# Substitutions in a minibinder against a bacterial uracil-DNA glycosylase-like protein

The target, a bacterial uracil-DNA glycosylase-like domain-containing protein: MLIFKPMLPDLLAPNLKLVFCGTAASEQSALKQAYYAGPGNKFYKALYAAGLTPHLLTPPEYPTLLNYGIGLTDLVKGRSGMDNTLRREHYDATSVRQKIEYYQPCILCFNGKQAARMFMGLSSTTVITYGLQDFVIGNTKVFIAPSTSGAANGAWDMEWWLGLGRIVE

The starting design, a 63-residue minibinder: MSPYEAIVAAQREAFRAIIDDDRRAMRRLLRRVERAYRRAGDDLVRKKWSLLVNRLRDALREQ

Predicted structure:
């Protein structure tokens, strides 16, 4: 009998151009066993519109991202849900840091400020700006993009996703 | 406008059309981008236009 909740495995390999890190899989993503599968999530459209993938992928096609040099992980692997239901103890920034140091992608991109905040251990009042950050993890550059979830998106926020595409080119 | 500025402007317009799923805007833009591709004299410029042509064509094909 299986006793664990549905989890999304990391999508990681050596020599990736870009790894995305979010907070945790949504309940729909966990149910469907596909990253960013919640209703209204613009992740696959944003990747495609930014030129990061050559085709518009559906969520079940997410393993194909490795063929385009793109990996996926999350800060929370033991549960799913909305960010406001998660506590500090659920985030495993050390594990993500170790994975980035091991795989050495060119860029680590946080999908949203909350993921970046939890990774860096910053207080809720610390100002975080989108874009390329002034620090690295080993040789990996760090970028923060607006969250692609439906609750967080605005039309002008998508300029950061286009900028990410230009940096990766 | 320089060819590179024109490419950036078209990339921004394409991004908006794709995010908004505005297929009429995608079709109008595709015609303009195809003309720019055919007229490009520089190989790097032509390649950037061709990537955008392919992106718009793929987006329209998803229906």
């Amino acid at each position: 009998m299986l006793i664990f909740k549905p989890m999304l495995p990391d999508l990681l390999a050596p020599n990736l151009k870009l790894v995305f890190c979010g907070t945790a899989a949504s309940e729909q993503s966990a149910l469907k066993q596909a990253y960013y599968a919640g209703p209204g999530n613009k992740f696959y459209k944003a990747l495609y519109a930014a030129g990061l993938t050559p085709h518009l992928l559906t969520p079940p096609e997410y393993p194909t991202l490795l063929n385009y040099g793109i990996g996926l992980t999350d800060l929370v692997k033991g549960r799913s849900g909305m960010d406001n239901t998660l506590r500090r103890e659920h985030y495993d920034a050390t594990s993500v840091r170790q994975k980035i140091e091991y795989y050495q992608p060119c860029i680590l991109c946080f999908n949203g400020k909350q993921a970046a905040r939890m990774f860096m251990g910053l207080s809720s009042t610390t100002v975080i700006t989108y874009g390329l950050q002034d620090f690295v993890i080993g040789n990996t550059k760090v970028f923060i993009a607006p969250s692609t979830s439906g609750a967080a998106n605005g039309a002008w926020d998508m300029e950061w996703w286009l900028g990410l595409g230009r940096i990766v080119e | 406008m320089s060819p590179y500025e024109a490419i950036v402007a078209a990339q921004r317009e394409a991004f908006r059309a794709i995010i908004d799923d505005d297929r009429r805007a995608m079709r109008r833009l595709l015609r303009r981008v195809e003309r720019a591709y055919r007229r490009a004299g520089d190989d790097l410029v032509r390649k950037k236009w061709s990537l955008l042509v392919n992106r718009l064509r793929d987006a329209l094909r998803e229906q």

The target site was mostly helical. Its nonpolar part included Ala46, Ala49, Ala50, Trp156, Met158, Trp161 and Leu162, bordered by charged Lys42, Lys45, Glu159 and Arg166. Tyr48 lay alongside, near a loop carrying Gly51, Pro54, His55 and Leu56. The starting binder faced the nonpolar part with helix 1 and met Tyr48 with helix 3.

All structures and binding effects described here were computed, not measured. Each step applied one or two substitutions to the best design so far and was compared with it.

Step 1. R12N in helix 1 and L56P in helix 3 made the modelled interaction weaker. The binder's Arg12 had formed a salt bridge with the target's Glu159, while its Leu56 only grazed Tyr48. The variant could not be placed reliably. Asparagine lacks the charge for that bridge and proline tends to break helices, so either could have been responsible.

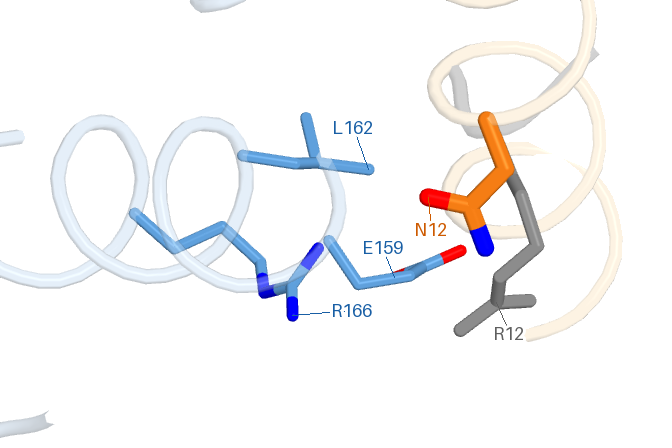
R12N, with the variant laid onto the earlier pose, showing the old side chain in gray, the new one in orange and the target's Glu159, Leu162 and Arg166 in blue. In every panel, a dashed line is a polar contact in that particular model; only those that persist from model to model count as bonds in the text.

Step 2. With D21G, in a binder loop, the design was expected to be a weaker binder. Asp21 had made only light contact with the target's Lys45, and the variant had no dependable pose. Glycine may have cost a useful negative charge near that lysine, or left the loop too flexible.

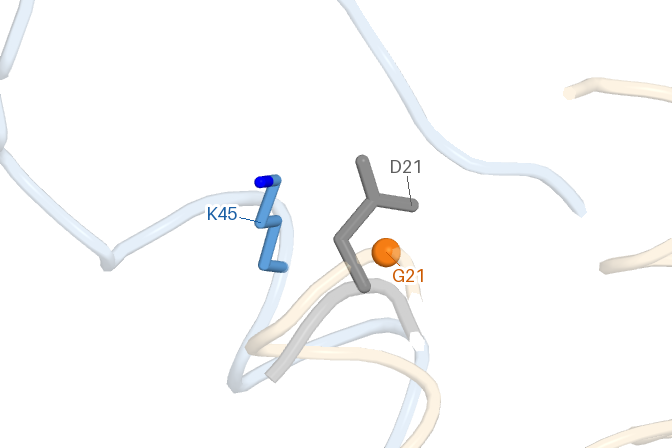
D21G near the target's Lys45.

Step 3. I19Y in helix 1 came with D58S in helix 3, and the modelled interaction got much stronger. The binder's Ile19 had rested against the target's Lys42, Lys45 and Ala46. Tyrosine gave up Lys42 but reached Ala49, Trp156 and Met158, plausibly burying more nonpolar surface. Ser58, like the aspartate before it, only brushed Tyr48 and Pro54. Elsewhere, the binder's Gln11 and Glu62 gained hydrogen bonds to Arg166 and His55, respectively. Credit could not be divided between the substitutions, and both were carried forward.

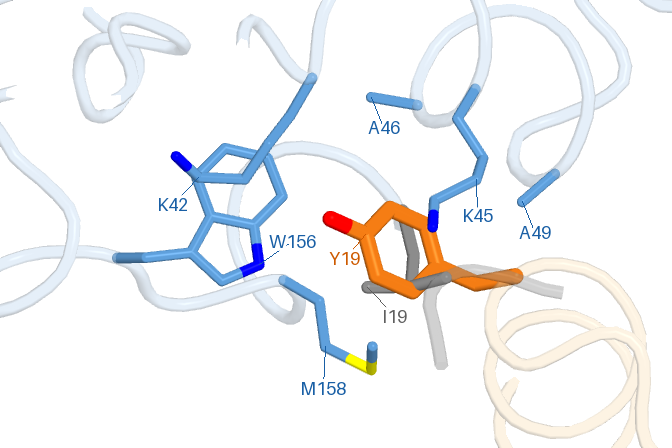
I19Y with the target's Lys42, Lys45, Ala46, Ala49, Trp156 and Met158.

Step 4. Y19L, at the same helix 1 position, was expected to give a much weaker binder. Tyr19 had spanned the target from Lys45 to Trp156 and Met158, whereas the leucine variant had no reliable placement. Hydrophobicity alone was evidently not enough, and a shorter, branched side chain may have fitted this surface poorly.

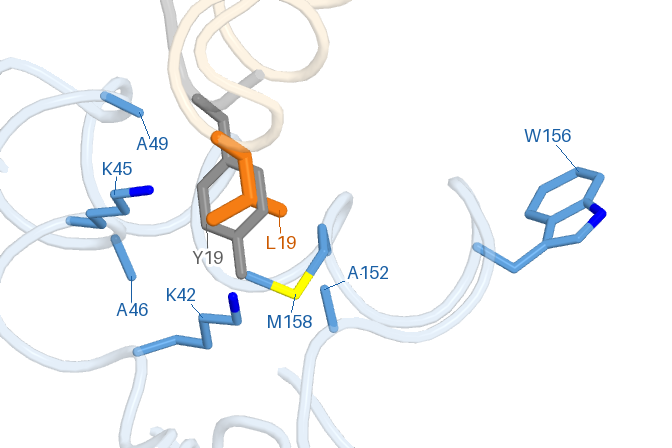
Y19L with the target's Lys42, Lys45, Ala46, Ala49, Ala152, Trp156 and Met158.

Step 5. After F15W in helix 1, the modelled interaction was much weaker. The binder's Phe15 had nestled among the target's Ala49, Ala50, Met158, Trp161 and Leu162, a nonpolar setting well suited to a phenyl ring. The variant's position was uncertain, but tryptophan's larger double ring was probably harder to accommodate.

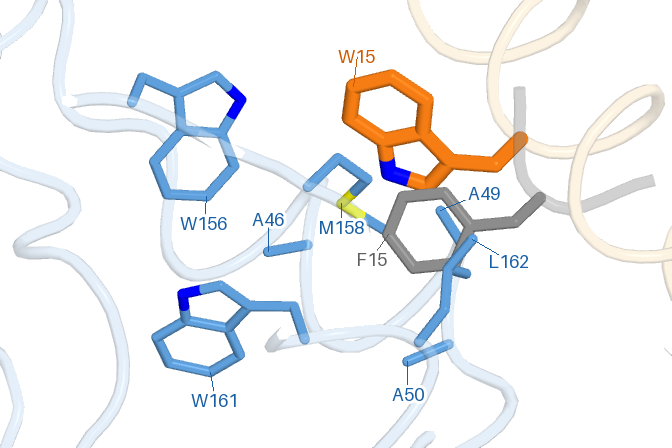
F15W among the target's Ala46, Ala49, Ala50, Trp156, Met158, Trp161 and Leu162.

Step 6. Q11P in helix 1 and S58N in helix 3 produced what was expected to be a weaker binder. The binder's Gln11 had hydrogen-bonded to the target's Arg166, while proline merely grazed Leu162. Asn58 added a hydrogen bond to the backbone of the target's Pro54. That gain may have been outweighed by the lost bond and the strain of a proline within a helix.

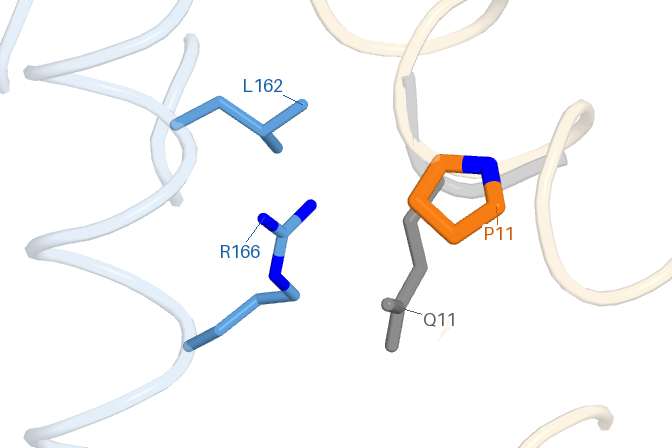
Q11P beside the target's Leu162 and Arg166.

Step 7. The modelled interaction got much weaker with R55K and A59F, both in helix 3. The binder's Arg55 had lain against the target's Gly51, and its Ala59 had just reached Tyr48. No trustworthy pose emerged. Phenylalanine might have crowded Tyr48, but this pair could not separate that effect from the loss of arginine.

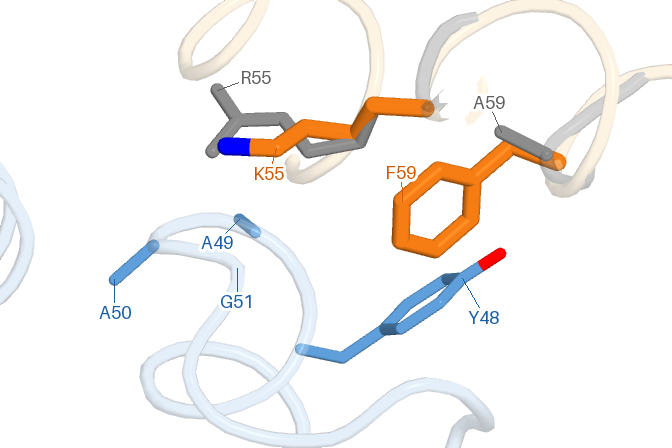
R55K and A59F, with the variant laid onto the earlier pose, by the target's Tyr48, Ala49, Ala50 and Gly51.

Step 8. Combining F15R and R16M in helix 1 gave a design expected to be a much weaker binder. Phe15 had occupied the target's nonpolar patch, and the binder's Arg16 had leaned on Met158. The variant could not be positioned with confidence. Putting a charge into that patch was a likely cost, though methionine may also have contributed.

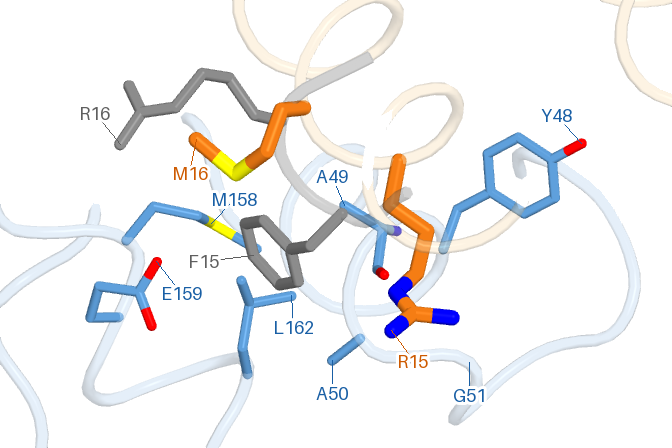
F15R and R16M with the target's Tyr48, Ala49, Ala50, Gly51, Met158, Glu159 and Leu162.

Step 9. R55K on its own, in helix 3, left the modelled interaction much weaker. Where arginine had rested on the target's Gly51, lysine made a hydrogen bond to the backbone of Ala49. These contacts did not explain so large a drop. Since both residues are positive, shape or hydrogen-bond geometry probably mattered more than charge. This substitution could also have accounted for step 7 by itself.

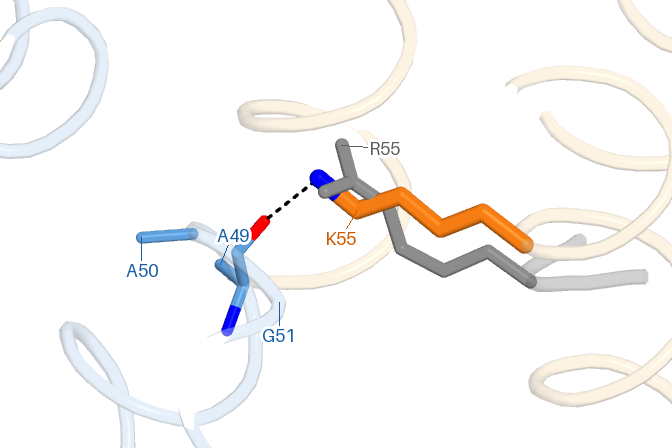
R55K beside the target's Ala49, Ala50 and Gly51.

Step 10. The variant with V8L, early in helix 1, was expected to be a stronger binder. Valine had lain against the target's Arg166. Leucine kept that contact and added a hydrogen bond from its own backbone to the arginine. Its greater reach and better helix-forming tendency may have helped, even though the binder's Arg12 now sat near the like charge of Arg166. Leu8 was kept.

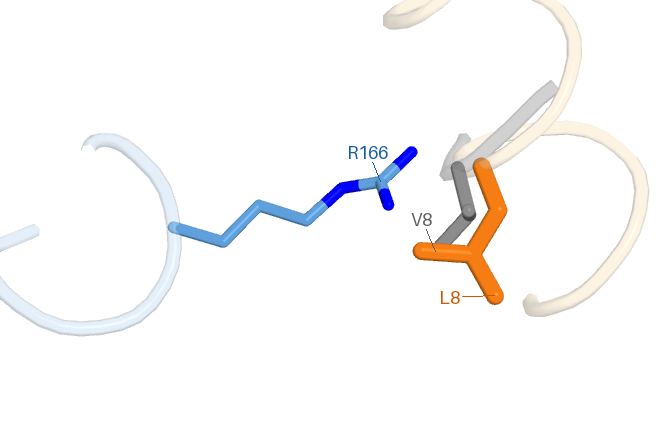
V8L against the target's Arg166.

Step 11. K47R in helix 3 left the modelled interaction about the same. Neither lysine nor arginine made lasting contact with the target, and the charge was preserved, so there was little for the interface to register. The best design so far retained Lys47.

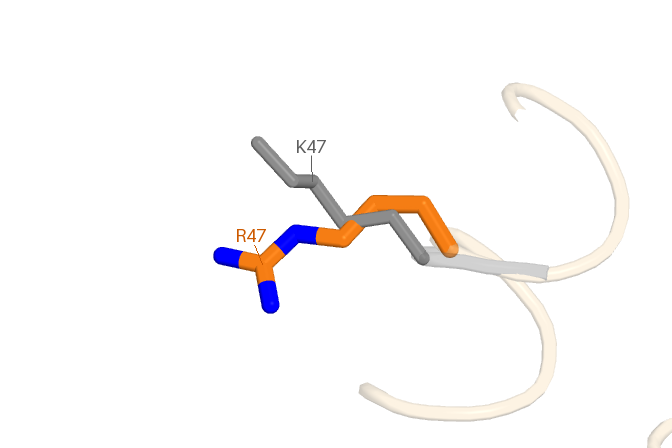
K47R, with no target residue close enough to be drawn.

Step 12. With L8Y and R12H together in helix 1, the modelled interaction became much weaker. Tyr8 reproduced leucine's contacts with the target's Arg166. His12, like arginine, lay against Glu159 and Leu162, but offered a hydrogen bond to Glu159 in place of the salt bridge. Histidine is mostly uncharged at neutral pH, so the lost ion pair was a plausible cause, although tyrosine could not be cleared.

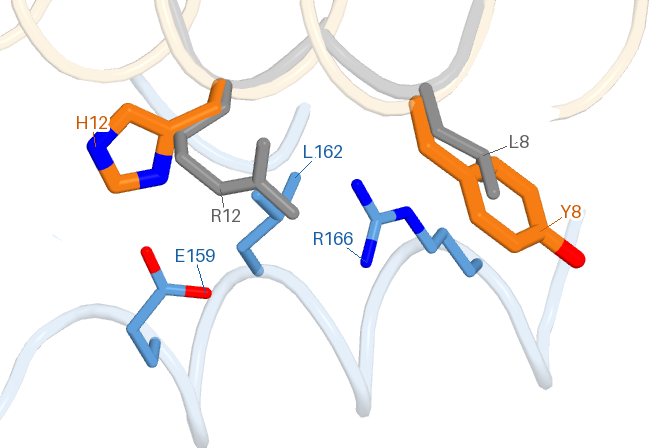
R12H and L8Y with the target's Glu159, Leu162 and Arg166.

Step 13. R12V in helix 1 and R55L in helix 3 were expected to make a much weaker binder. Arg12 had paired with the target's Glu159, and Arg55 had rested on Tyr48 and hydrogen-bonded to its backbone. The variant lacked a reliable pose. Nonpolar side chains can supply neither polar link, so both helices may have lost an anchor.

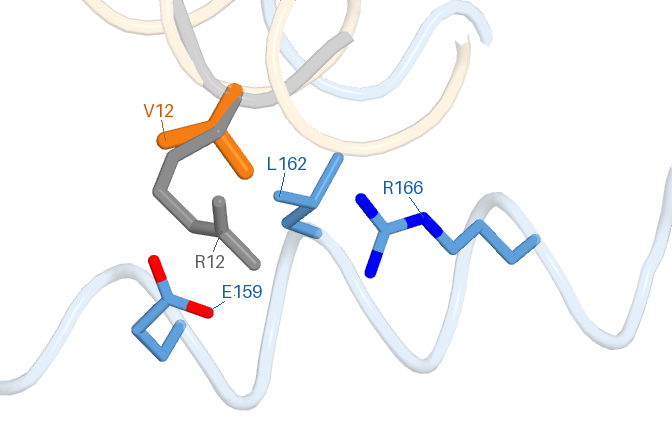
R12V, with the variant laid onto the earlier pose, near the target's Glu159, Leu162 and Arg166.

Step 14. Y19M in helix 1 made the modelled interaction stronger. Methionine kept tyrosine's contacts with the target's Lys45, Ala46 and Ala49, traded Trp156 for Lys42, and hydrogen-bonded to Lys45 through its own backbone. Long, unbranched and flexible, it may have followed the surface better than a rigid ring or the branched isoleucine and leucine. The binder's Arg16 also gained a salt bridge with Glu159, while its Glu62 lost the bond to His55. Met19 was carried forward.

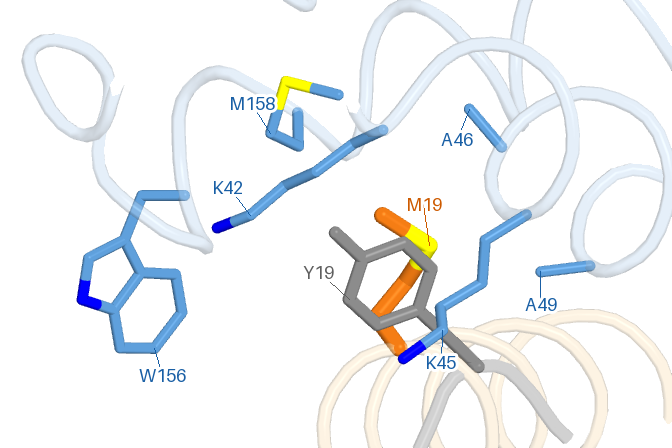
Y19M with the target's Lys42, Lys45, Ala46, Ala49, Trp156 and Met158.

Step 15. The pair M19R in helix 1 and A59E in helix 3 was expected to yield a much weaker binder. Met19 had lain along the target's Lys42 and Lys45, and Ala59 had sat against Tyr48, with a backbone hydrogen bond to it. The new pose was uncertain. Arginine could have been repelled by the lysines, and glutamate could have crowded the tyrosine.

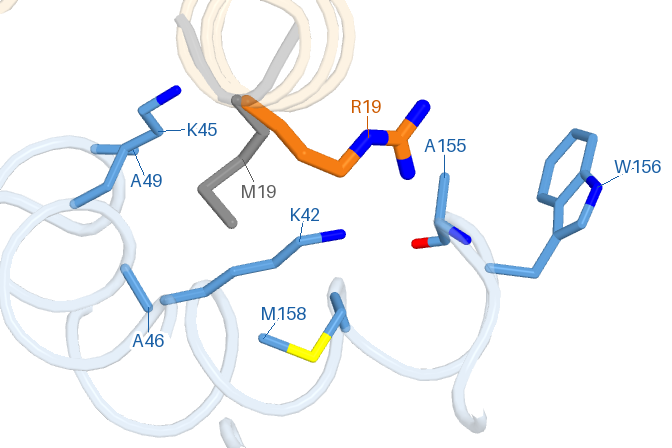
M19R, with the variant laid onto the earlier pose, by the target's Lys42, Lys45, Ala46, Ala49, Ala155, Trp156 and Met158.

Step 16. Under R55Q and A59G, both in helix 3, the modelled interaction grew stronger. Arg55 had lain against the target's Tyr48, Ala49 and Gly51 and hydrogen-bonded to the Ala49 backbone. Glutamine rested on Tyr48 alone but bonded to the backbones of both Tyr48 and Ala49. Gly59 lost alanine's packing on Tyr48, and both binder positions kept their own backbone bonds to it. Glutamine has a flat hydrogen-bonding tip, as arginine does and lysine does not, which may suit this spot, while glycine may have made room. Neither was tested alone, and both were kept.

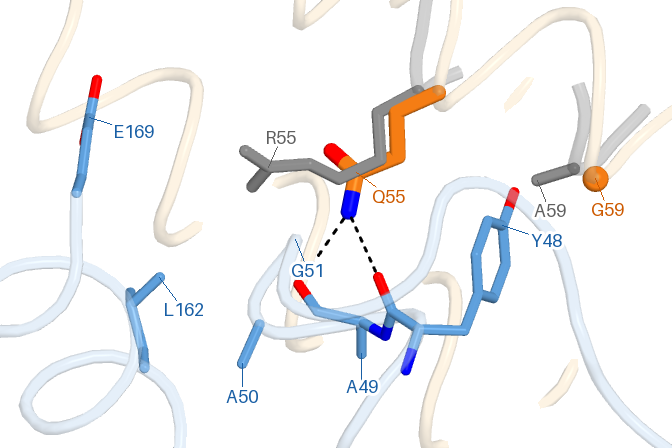
R55Q and A59G with the target's Tyr48, Ala49, Ala50, Gly51, Leu162 and Glu169.

Step 17. F15W in helix 1, now in the updated design, was expected to give a weaker binder. Tryptophan kept most of phenylalanine's neighbors on the target, exchanging Glu159 for Ala46. However, the binder lost the Leu8 backbone bond to Arg166, the Arg16 salt bridge with Glu159 and the Met19 contact with Ala49. Despite some new packing elsewhere, the larger ring seemed to fit at the expense of the rest of helix 1.

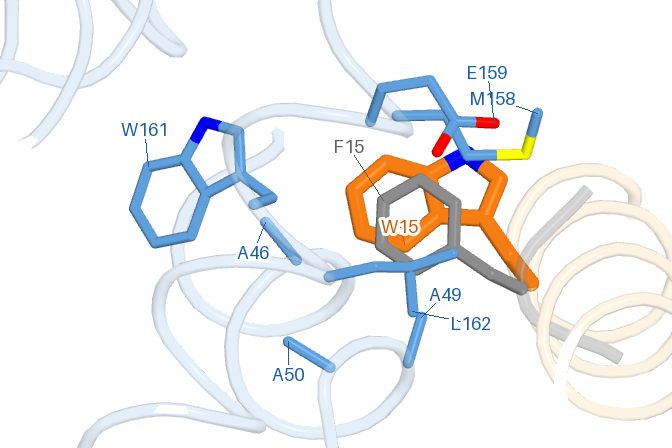
F15W among the target's Ala46, Ala49, Ala50, Met158, Glu159, Trp161 and Leu162.

Step 18. Q11N and F15A in helix 1 made the modelled interaction much weaker. The binder shifted, and Asn11 hydrogen-bonded to the target's Tyr48, whereas glutamine had bonded to Arg166. Ala15 touched only Tyr48 and Ala49, leaving behind Met158, Trp161 and Leu162, and the binder's Leu8 lost its backbone bond to Arg166. Removing the ring probably unseated the helix, though the shorter Asn11 may have shared the blame.

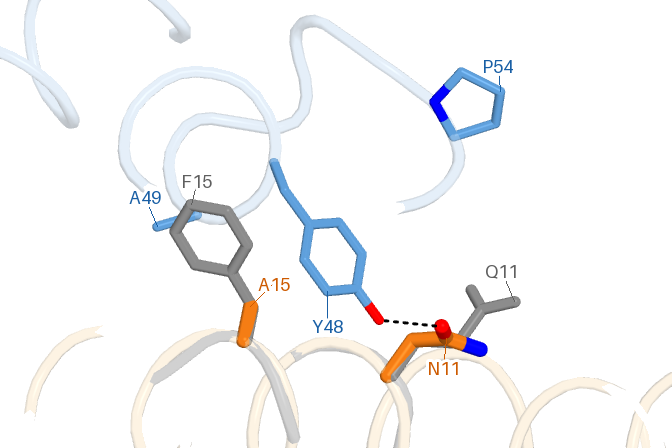
F15A and Q11N, with the old binder laid onto the new pose, by the target's Tyr48, Ala49 and Pro54.

The best design overall came from step 16 and differed from the start by V8L, I19M, R55Q, D58S and A59G. It had a confidently predicted interface and was expected to be a much stronger binder than the starting design.

Its sequence: MSPYEAILAAQREAFRAIMDDDRRAMRRLLRRVERAYRRAGDDLVRKKWSLLVNQLRSGLREQ

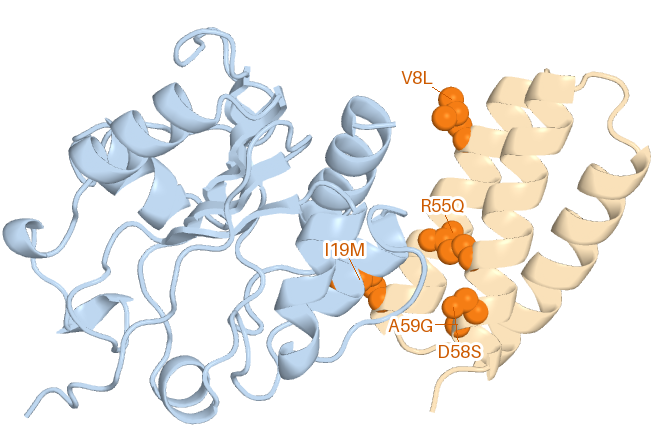
The whole final complex, with the target in pale blue, the binder in pale orange and side chains that differ from the start as orange spheres.

On helix 1, the predictions favored phenylalanine at position 15, set among the target's Ala49, Ala50, Met158, Trp161 and Leu162. At position 19 they favored a long, uncharged side chain along Lys45, Ala46 and Ala49, with methionine ahead of tyrosine. Around this core, the binder's Leu8 and Gln11 engaged Arg166, Arg12 and Arg16 paired with Glu159, and the loop's Asp21 paired with Lys45. On helix 3, the preferred combination was Gln55, hydrogen-bonding to the backbones of the target's Tyr48 and Ala49, with small residues at 58 and 59.

The predictions argued against tryptophan at binder position 15, leucine at 19, glycine at 21 and lysine at 55. On the less certain evidence of paired substitutions, they also favored keeping Arg12 and avoiding helical prolines, alanine at 15, positive charge at 15 or 19, and large side chains at 59.